# Designing a minibinder for a TM2 domain-containing protein

The target is a TM2 domain-containing protein from Bacteroidota.

Target sequence: MDTNKLLAYESRKANPTTIWLLFLFLGWSYGSLDKMGKQIFYYLTLGGLGFWALIRLFTLHGSIKEYNRGVAEQVGLNEEEMFTLNLI

Starting binder: NPHHSPFHFAKMFFLAPMEEALQQNLEDNENRIRLIKRMIREAPSEESRALRRMLRRARREVRELRRAIRRVIAAAA

The two are predicted to dock like this:
């Protein structure tokens, strides 16, 4: 693999680690599950952002993968390289 | 079965898929690290500096993911 292509890909890709950690910070914390945490957890899961969070939990991996596949194609990665990066 | 509690039920529906998503992300990152290590072995010395910076970032991401996975597992307990 060409180092310049990997560097270009890495600079333009959506970073799955960052996106997943930001997504999961949306209301998940050890400390928030104390006596008041049950009410907060219930609100996040049943009454508001929890519905969208649940939908996104199951769709986000595919969305990131599809976006990054497009970046890989733009920078010129071939199919073997994209398979190595788990884009196909 | 403790699945009758709404609180336990909510934990099961959210925490198990969260752990699975993080484990997949961890595996993908470990594959990425193996690729970077291979490229460092094969690269000219100038390119290896950029690749080693990339490796340090990838290793940091693995540590963050492992920490997040431990928190999810502890929350599910």
């Amino acid at each position: 693999m060409d180092t310049n292509k990997l560097l270009a890909y890495e600079s333009r890709k959506a970073n799955p680690t960052t996106i997943w950690l930001l997504f999961l910070f949306l209301g998940w914390s050890y400390g928030s599950l104390d006596k008041m945490g049950k009410q907060i957890f219930y609100y996040l899961t049943l009454g508001g952002l929890g519905f969208w969070a649940l939908i996104r939990l199951f769709t986000l991996h595919g969305s990131i993968k599809e976006y990054n596949r497009g970046v890989a194609e733009q920078v010129g990665l071939n199919e073997e390289e994209m398979f190595t990066l788990n884009l196909i | 079965n403790p699945h009758h509690s709404p609180f336990h039920f909510a934990k099961m529906f959210f925490l198990a898929p969260m752990e699975e998503a993080l484990q997949q992300n961890l595996e993908d990152n470990e594959n990425r690290i193996r690729l970077i290590k291979r490229m460092i072995r094969e690269a000219p010395s100038e390119e290896s500096r950029a690749l080693r910076r990339m490796l340090r970032r990838a290793r940091r991401e693995v540590r963050e993911l492992r920490r997040a996975i431990r928190r999810v597992i502890a929350a599910a307990a």

All structures and binding effects here are model predictions, not experimental findings.

## Step 1

Q: Binder L65 rests against target T17. Would L65F likely compromise the binder's hold?

A: Yes, it likely would. No reliable bound arrangement emerges, perhaps because the rigid ring is too bulky here. The starting design remains the running best.

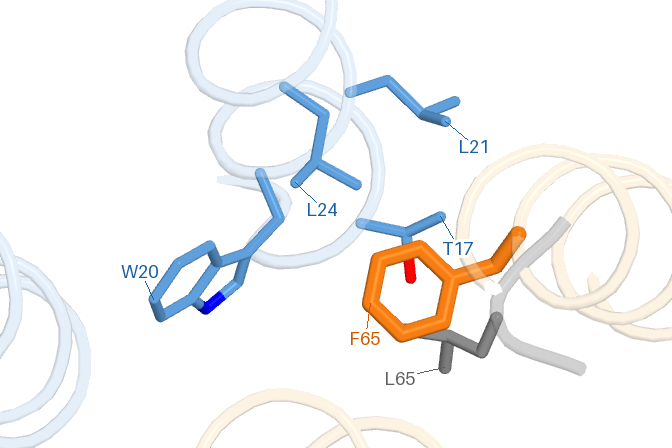
L65F near target T17, W20, L21 and L24, with the old side chain gray, the new one orange and target residues blue. In every panel, a dashed line is a polar contact in that particular model; the discussion ignores those that don't recur across predictions.

## Step 2

Q: Binder M18 touches target L24, W28 and L57, M39 touches M1, T3 and L6, and A75 touches W28. Is predicted binding better after M18V, M39S and A75F, or not?

A: Not. It's worse, and the binder's placement becomes uncertain. Shortening both methionines may sacrifice nonpolar contact, but the mutations can't be judged separately. All are dropped.

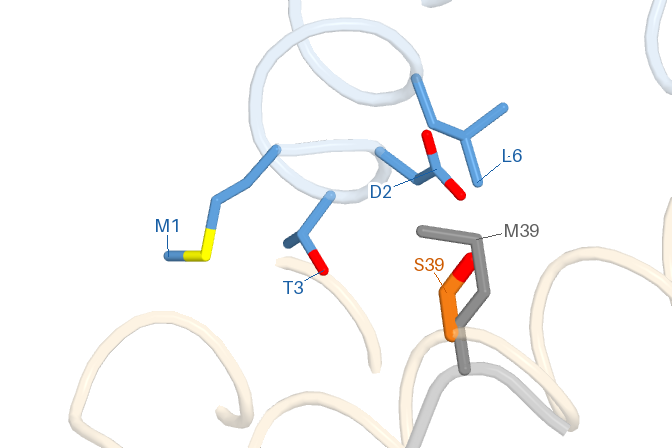
M39S near target M1, D2, T3 and L6.

## Step 3

Q: Binder A10 has no consistent partner, F14 meets target T45 and L54, and M54 meets L6, L7 and E10. Do A10L, F14V and M54L improve or worsen predicted binding?

A: Neither; they look about neutral. Binder L10 remains unengaged, V14 only grazes target L54 and L57, and binder L54 loses target L7. The contacts don't explain this tolerance. The running best stands.

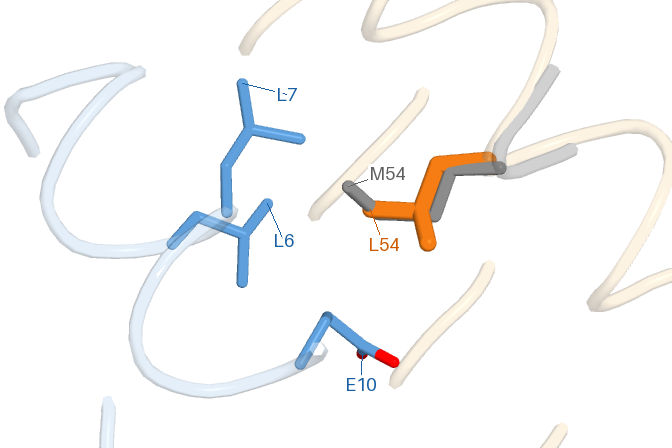
M54L near target L6, L7 and E10.

## Step 4

Q: Binder P17, in the first helix, lies against target L57 and F58. Is predicted binding preserved, improved or reduced following P17N?

A: Improved. Asparagine keeps both partners. Binder F13 gains target F58, and F14 trades L54 for F23 and L57, while binder L22 loses L24. Proline cannot donate a backbone hydrogen bond, so replacing it may let the helix settle better. This becomes the running best.

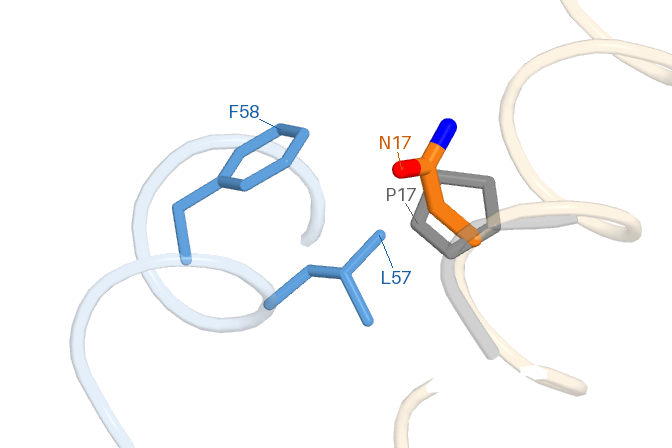
P17N near target L57 and F58.

## Step 5

Q: Binder E64, in the second helix, just brushes target T17 and L21. Does E64G weaken the modelled interaction?

A: Yes, greatly. Glycine makes no lasting contact. So little contact is lost that its tendency to destabilize helices seems the likelier cause. E64 stays.

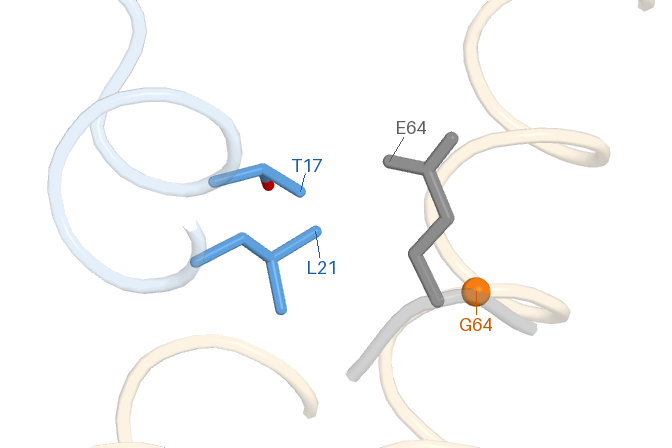
E64G near target T17 and L21.

## Step 6

Q: Binder R38 grazes target T84. Would R38M likely compromise the hold?

A: Yes, probably. Methionine has no regular partner, although binder D28 gains contact with target N86. These small shifts don't explain the decline. R38 stays.

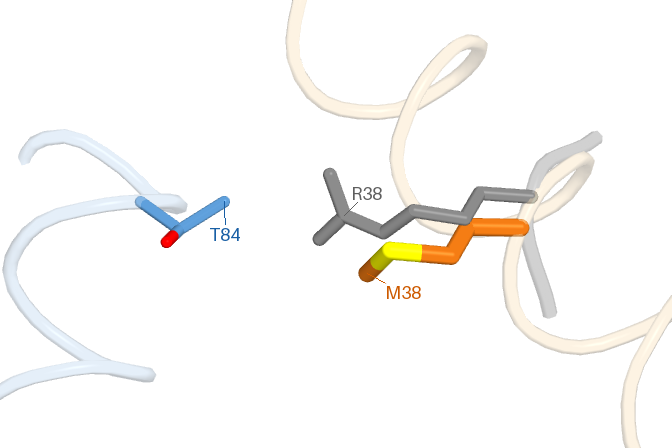
R38M near target T84.

## Step 7

Q: Binder M54 contacts target L6, L7 and E10, E61 hydrogen-bonds to N15 and T17, and E64 skims T17 and L21. Is predicted binding better after M54I, E61D and E64L, or not?

A: Better, yes. Binder L64 now nestles against target L21, a natural nonpolar pairing. Binder I54 keeps target L7 and E10, D61 keeps the N15 bond and touches T17, and L35 loses L85. The leucine pairing may help, but no mutation is isolated. All three join the running best.

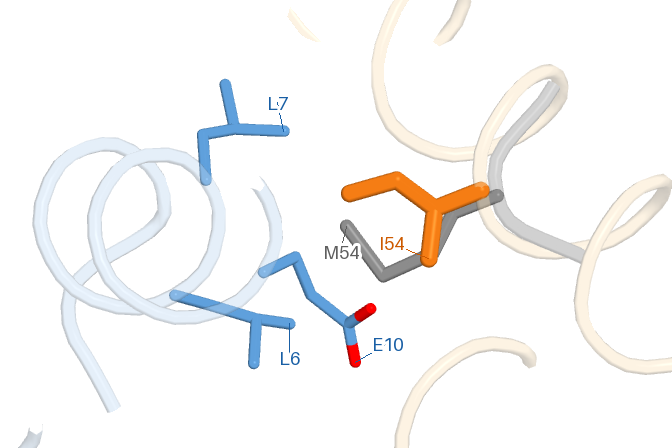
M54I near target L6, L7 and E10.

## Step 8

Q: Binder N29 hydrogen-bonds to target T17 in the starting design. Does N29S improve or worsen predicted binding?

A: It worsens it. Serine hardly reaches T17, and a new contact between binder N25 and target W20 apparently doesn't compensate. The side chain may simply be too short, so N29 stays.

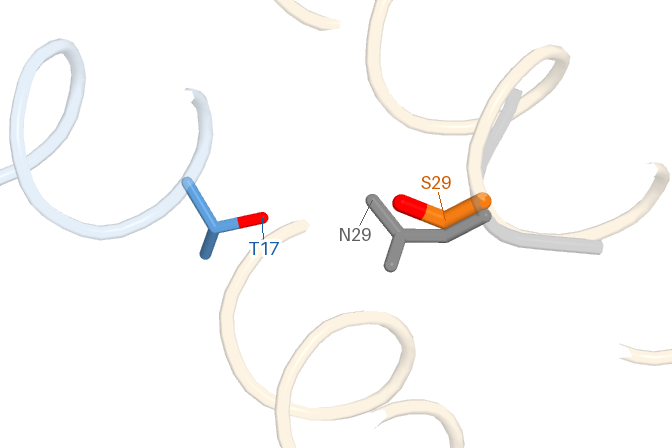
N29S near target T17.

## Step 9

Q: Binder F14 sits against target F23, A53 and L57, D61 bonds to N15, and R71 brushes F25. Is predicted binding preserved, improved or reduced following F14Y, D61N and R71K?

A: Sharply reduced. Binder Y14 touches target L54 and L57, N61 loses the N15 bond, and K71 grazes W28. Binder N25 gains a bond to T17. A hydroxyl in a greasy patch and the lost bond are both plausible causes. Nothing is kept.

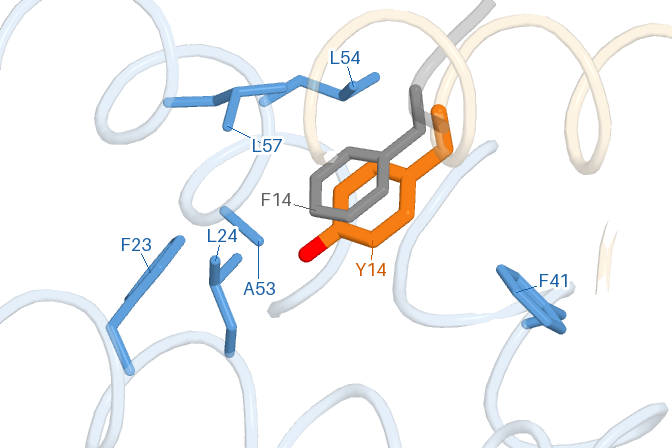
F14Y near target F23, L24, F41, A53, L54 and L57.

## Step 10

Q: Binder A21 touches target W20, N25 touches P16, and A68 skims L21 and L24. Do A21Q, N25D and A68L weaken the modelled interaction?

A: Yes, severely, despite added contacts. Binder Q21 hydrogen-bonds to the backbone of target L57 and H61, D25 bonds to W20 and H61, and L68 meets W20, L21 and L24. However, binder N17, M18 and L64 lose target L57, F23 and L21, respectively. Enlarging two alanines may push neighbors out of place. The set is dropped.

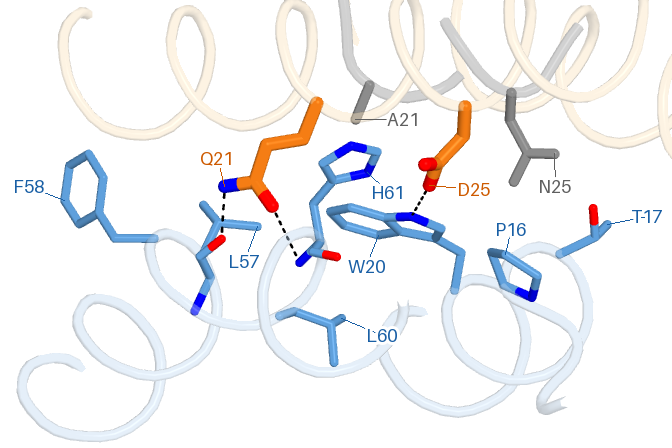
A21Q and N25D near target P16, T17, W20, L57, F58, L60 and H61.

## Step 11

Q: Binder D61 bonds to target N15 and leans on T17. Would D61Y likely compromise the hold?

A: Yes, and badly: the prediction no longer settles on a bound position. A large ring probably can't replace a compact carboxylate at this polar spot. D61 stays.

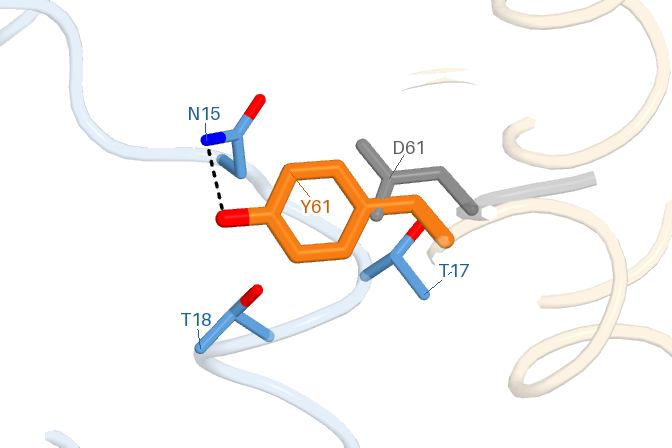
D61Y near target N15, T17 and T18.

## Step 12

Q: Binder N17 contacts target L57 and F58, E20 has no stable partner, and R32 forms a salt bridge with E10 near the like-charged K13. Is predicted binding better after N17A, E20P and R32Y, or not?

A: Not. It's worse. Binder A17 loses target F58, P20 stays unengaged, and Y32 swaps the salt bridge for a hydrogen bond to E10 and contact with L6 and L85. Binder L35 loses target M1, and M39 loses T3. The missing charge pair or a proline-strained helix could be responsible. None carries forward.

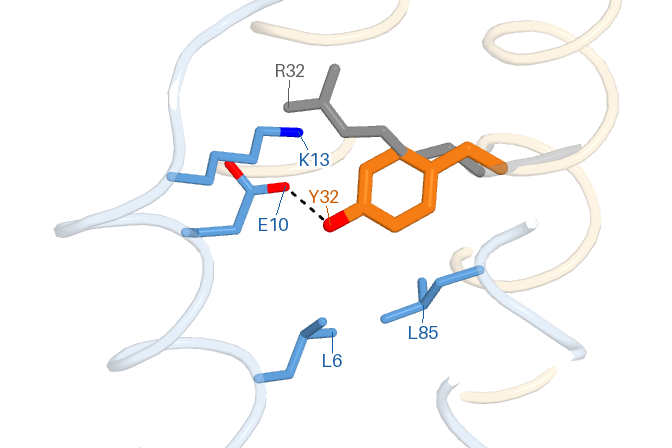
R32Y near target L6, E10, K13 and L85.

## Step 13

Q: Binder K11 makes no persistent contact, N25 rests on target P16, and I36 brushes L6. Do K11L, N25E and I36L improve or worsen predicted binding?

A: They improve it. Binder E25 lies against target W20 and hydrogen-bonds to W20 and H61, while the new leucines make little or no contact. Binder F14 regains target L54, but L35 loses M1 and E47 loses its T3 bond. Glutamate is a plausible contributor, though aspartate made the same bonds in step 10's unfavorable set. All three enter the running best.

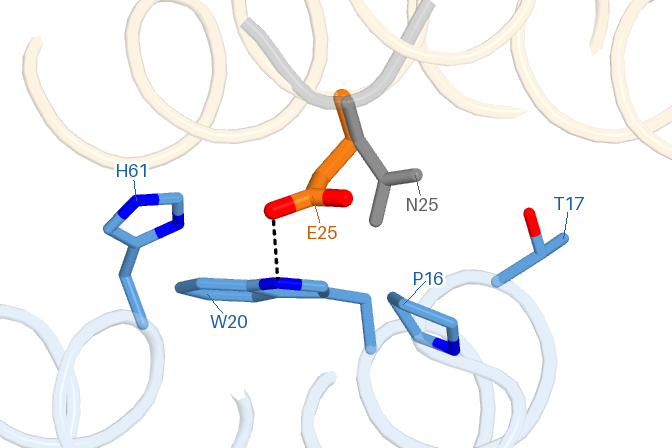
N25E near target P16, T17, W20 and H61.

## Step 14

Q: Binder D28 bonds to target N86, E47 touches T3, and A50 touches L7. Is predicted binding preserved, improved or reduced following D28M, E47N and A50E?

A: Reduced. Binder M28 touches target H61 and N86 without the bond, N47 adds L7 and a bond to N4, and E50 takes over alanine's L7 contact. Binder I54 loses L7. The lost bond, or a charge beside leucine, may outweigh the gains. The running best holds.

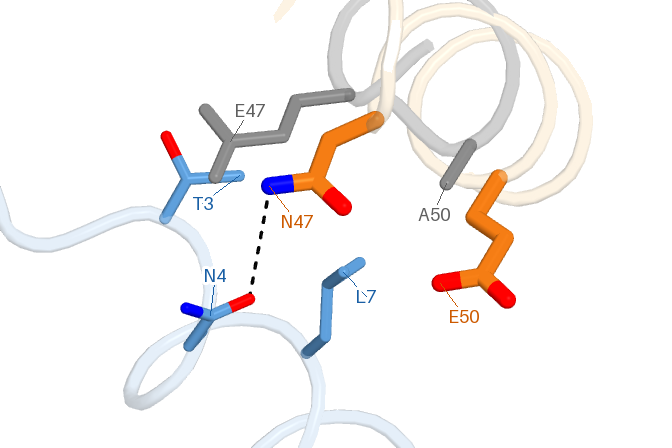
E47N and A50E near target T3, N4 and L7.

## Step 15

Q: Binder N17 meets target L57 and F58, E47 meets T3, and D61 bonds to N15. Do N17W, E47N and D61N weaken the modelled interaction?

A: Yes, drastically, leaving no trustworthy complex. Tryptophan may be too large, but the other two mutations also appeared in unfavorable sets, so the cause is unresolved. All are discarded.

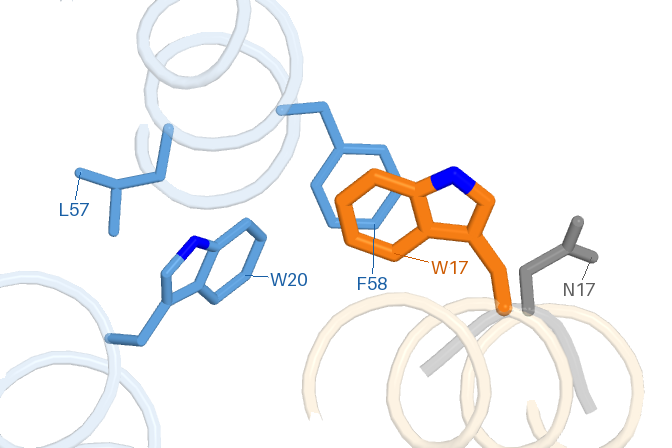
N17W near target W20, L57 and F58.

## Step 16

Q: Binder M18 contacts target W20, F23, L24 and L57, E25 bonds to W20 and H61, and L64 touches L21. Would M18L, E25N and L64M likely compromise the hold?

A: Yes, likely by a lot. Binder L18 loses target F23, N25 gives up both bonds for one to the P16 backbone, and M64 keeps L21. The losses around W20 and F23 may be responsible. The running best is unchanged.

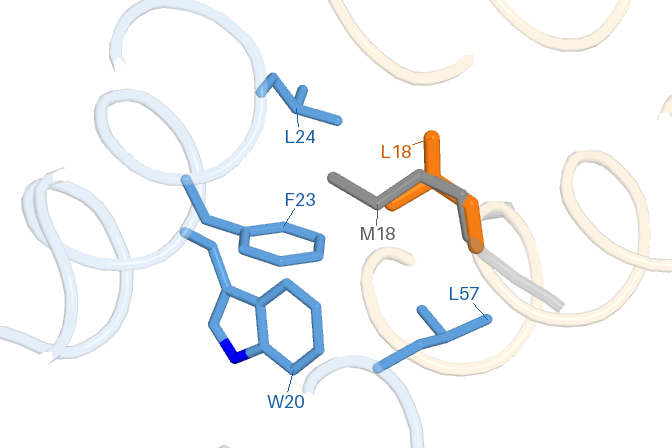
M18L near target W20, F23, L24 and L57.

## What this target wants

The best design comes from step 13 and carries K11L, P17N, N25E, I36L, M54I, E61D and E64L. It is predicted to bind far better than the start, with a confidently modelled interface.

Final binder: NPHHSPFHFALMFFLANMEEALQQELEDNENRIRLLKRMIREAPSEESRALRRILRRARRDVRLLRRAIRRVIAAAA

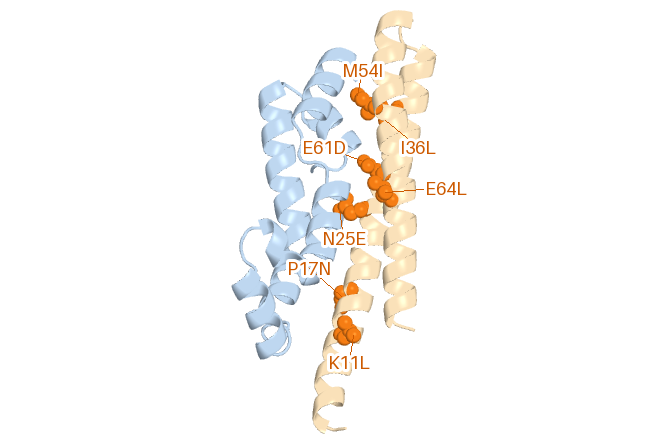
The final complex, with the target pale blue, the binder pale orange and the mutated side chains as orange spheres.

The predictions favor nonpolar side chains at binder F13, F14 and M18, covering target W20, F23, A53, L54, L57 and F58, with asparagine rather than proline at binder position 17. Binder M39, A50 and I54 cover the target's N-terminal end, while L64 and L65 meet target L21 and T17.

The favored polar anchors are carboxylates at binder 25 (to target W20 and H61), 28 (to N86) and 61 (to N15), plus arginine at 32 (to E10). Many of these preferences come from grouped mutations and remain tentative.

Single mutations give clearer warnings. The predictions favor keeping binder N29 and R38, and avoiding glycine at 64, tyrosine at 61 and phenylalanine at 65. More tentatively, they favor leaving binder positions 21, 50 and 68 small, even when larger side chains offer extra contacts.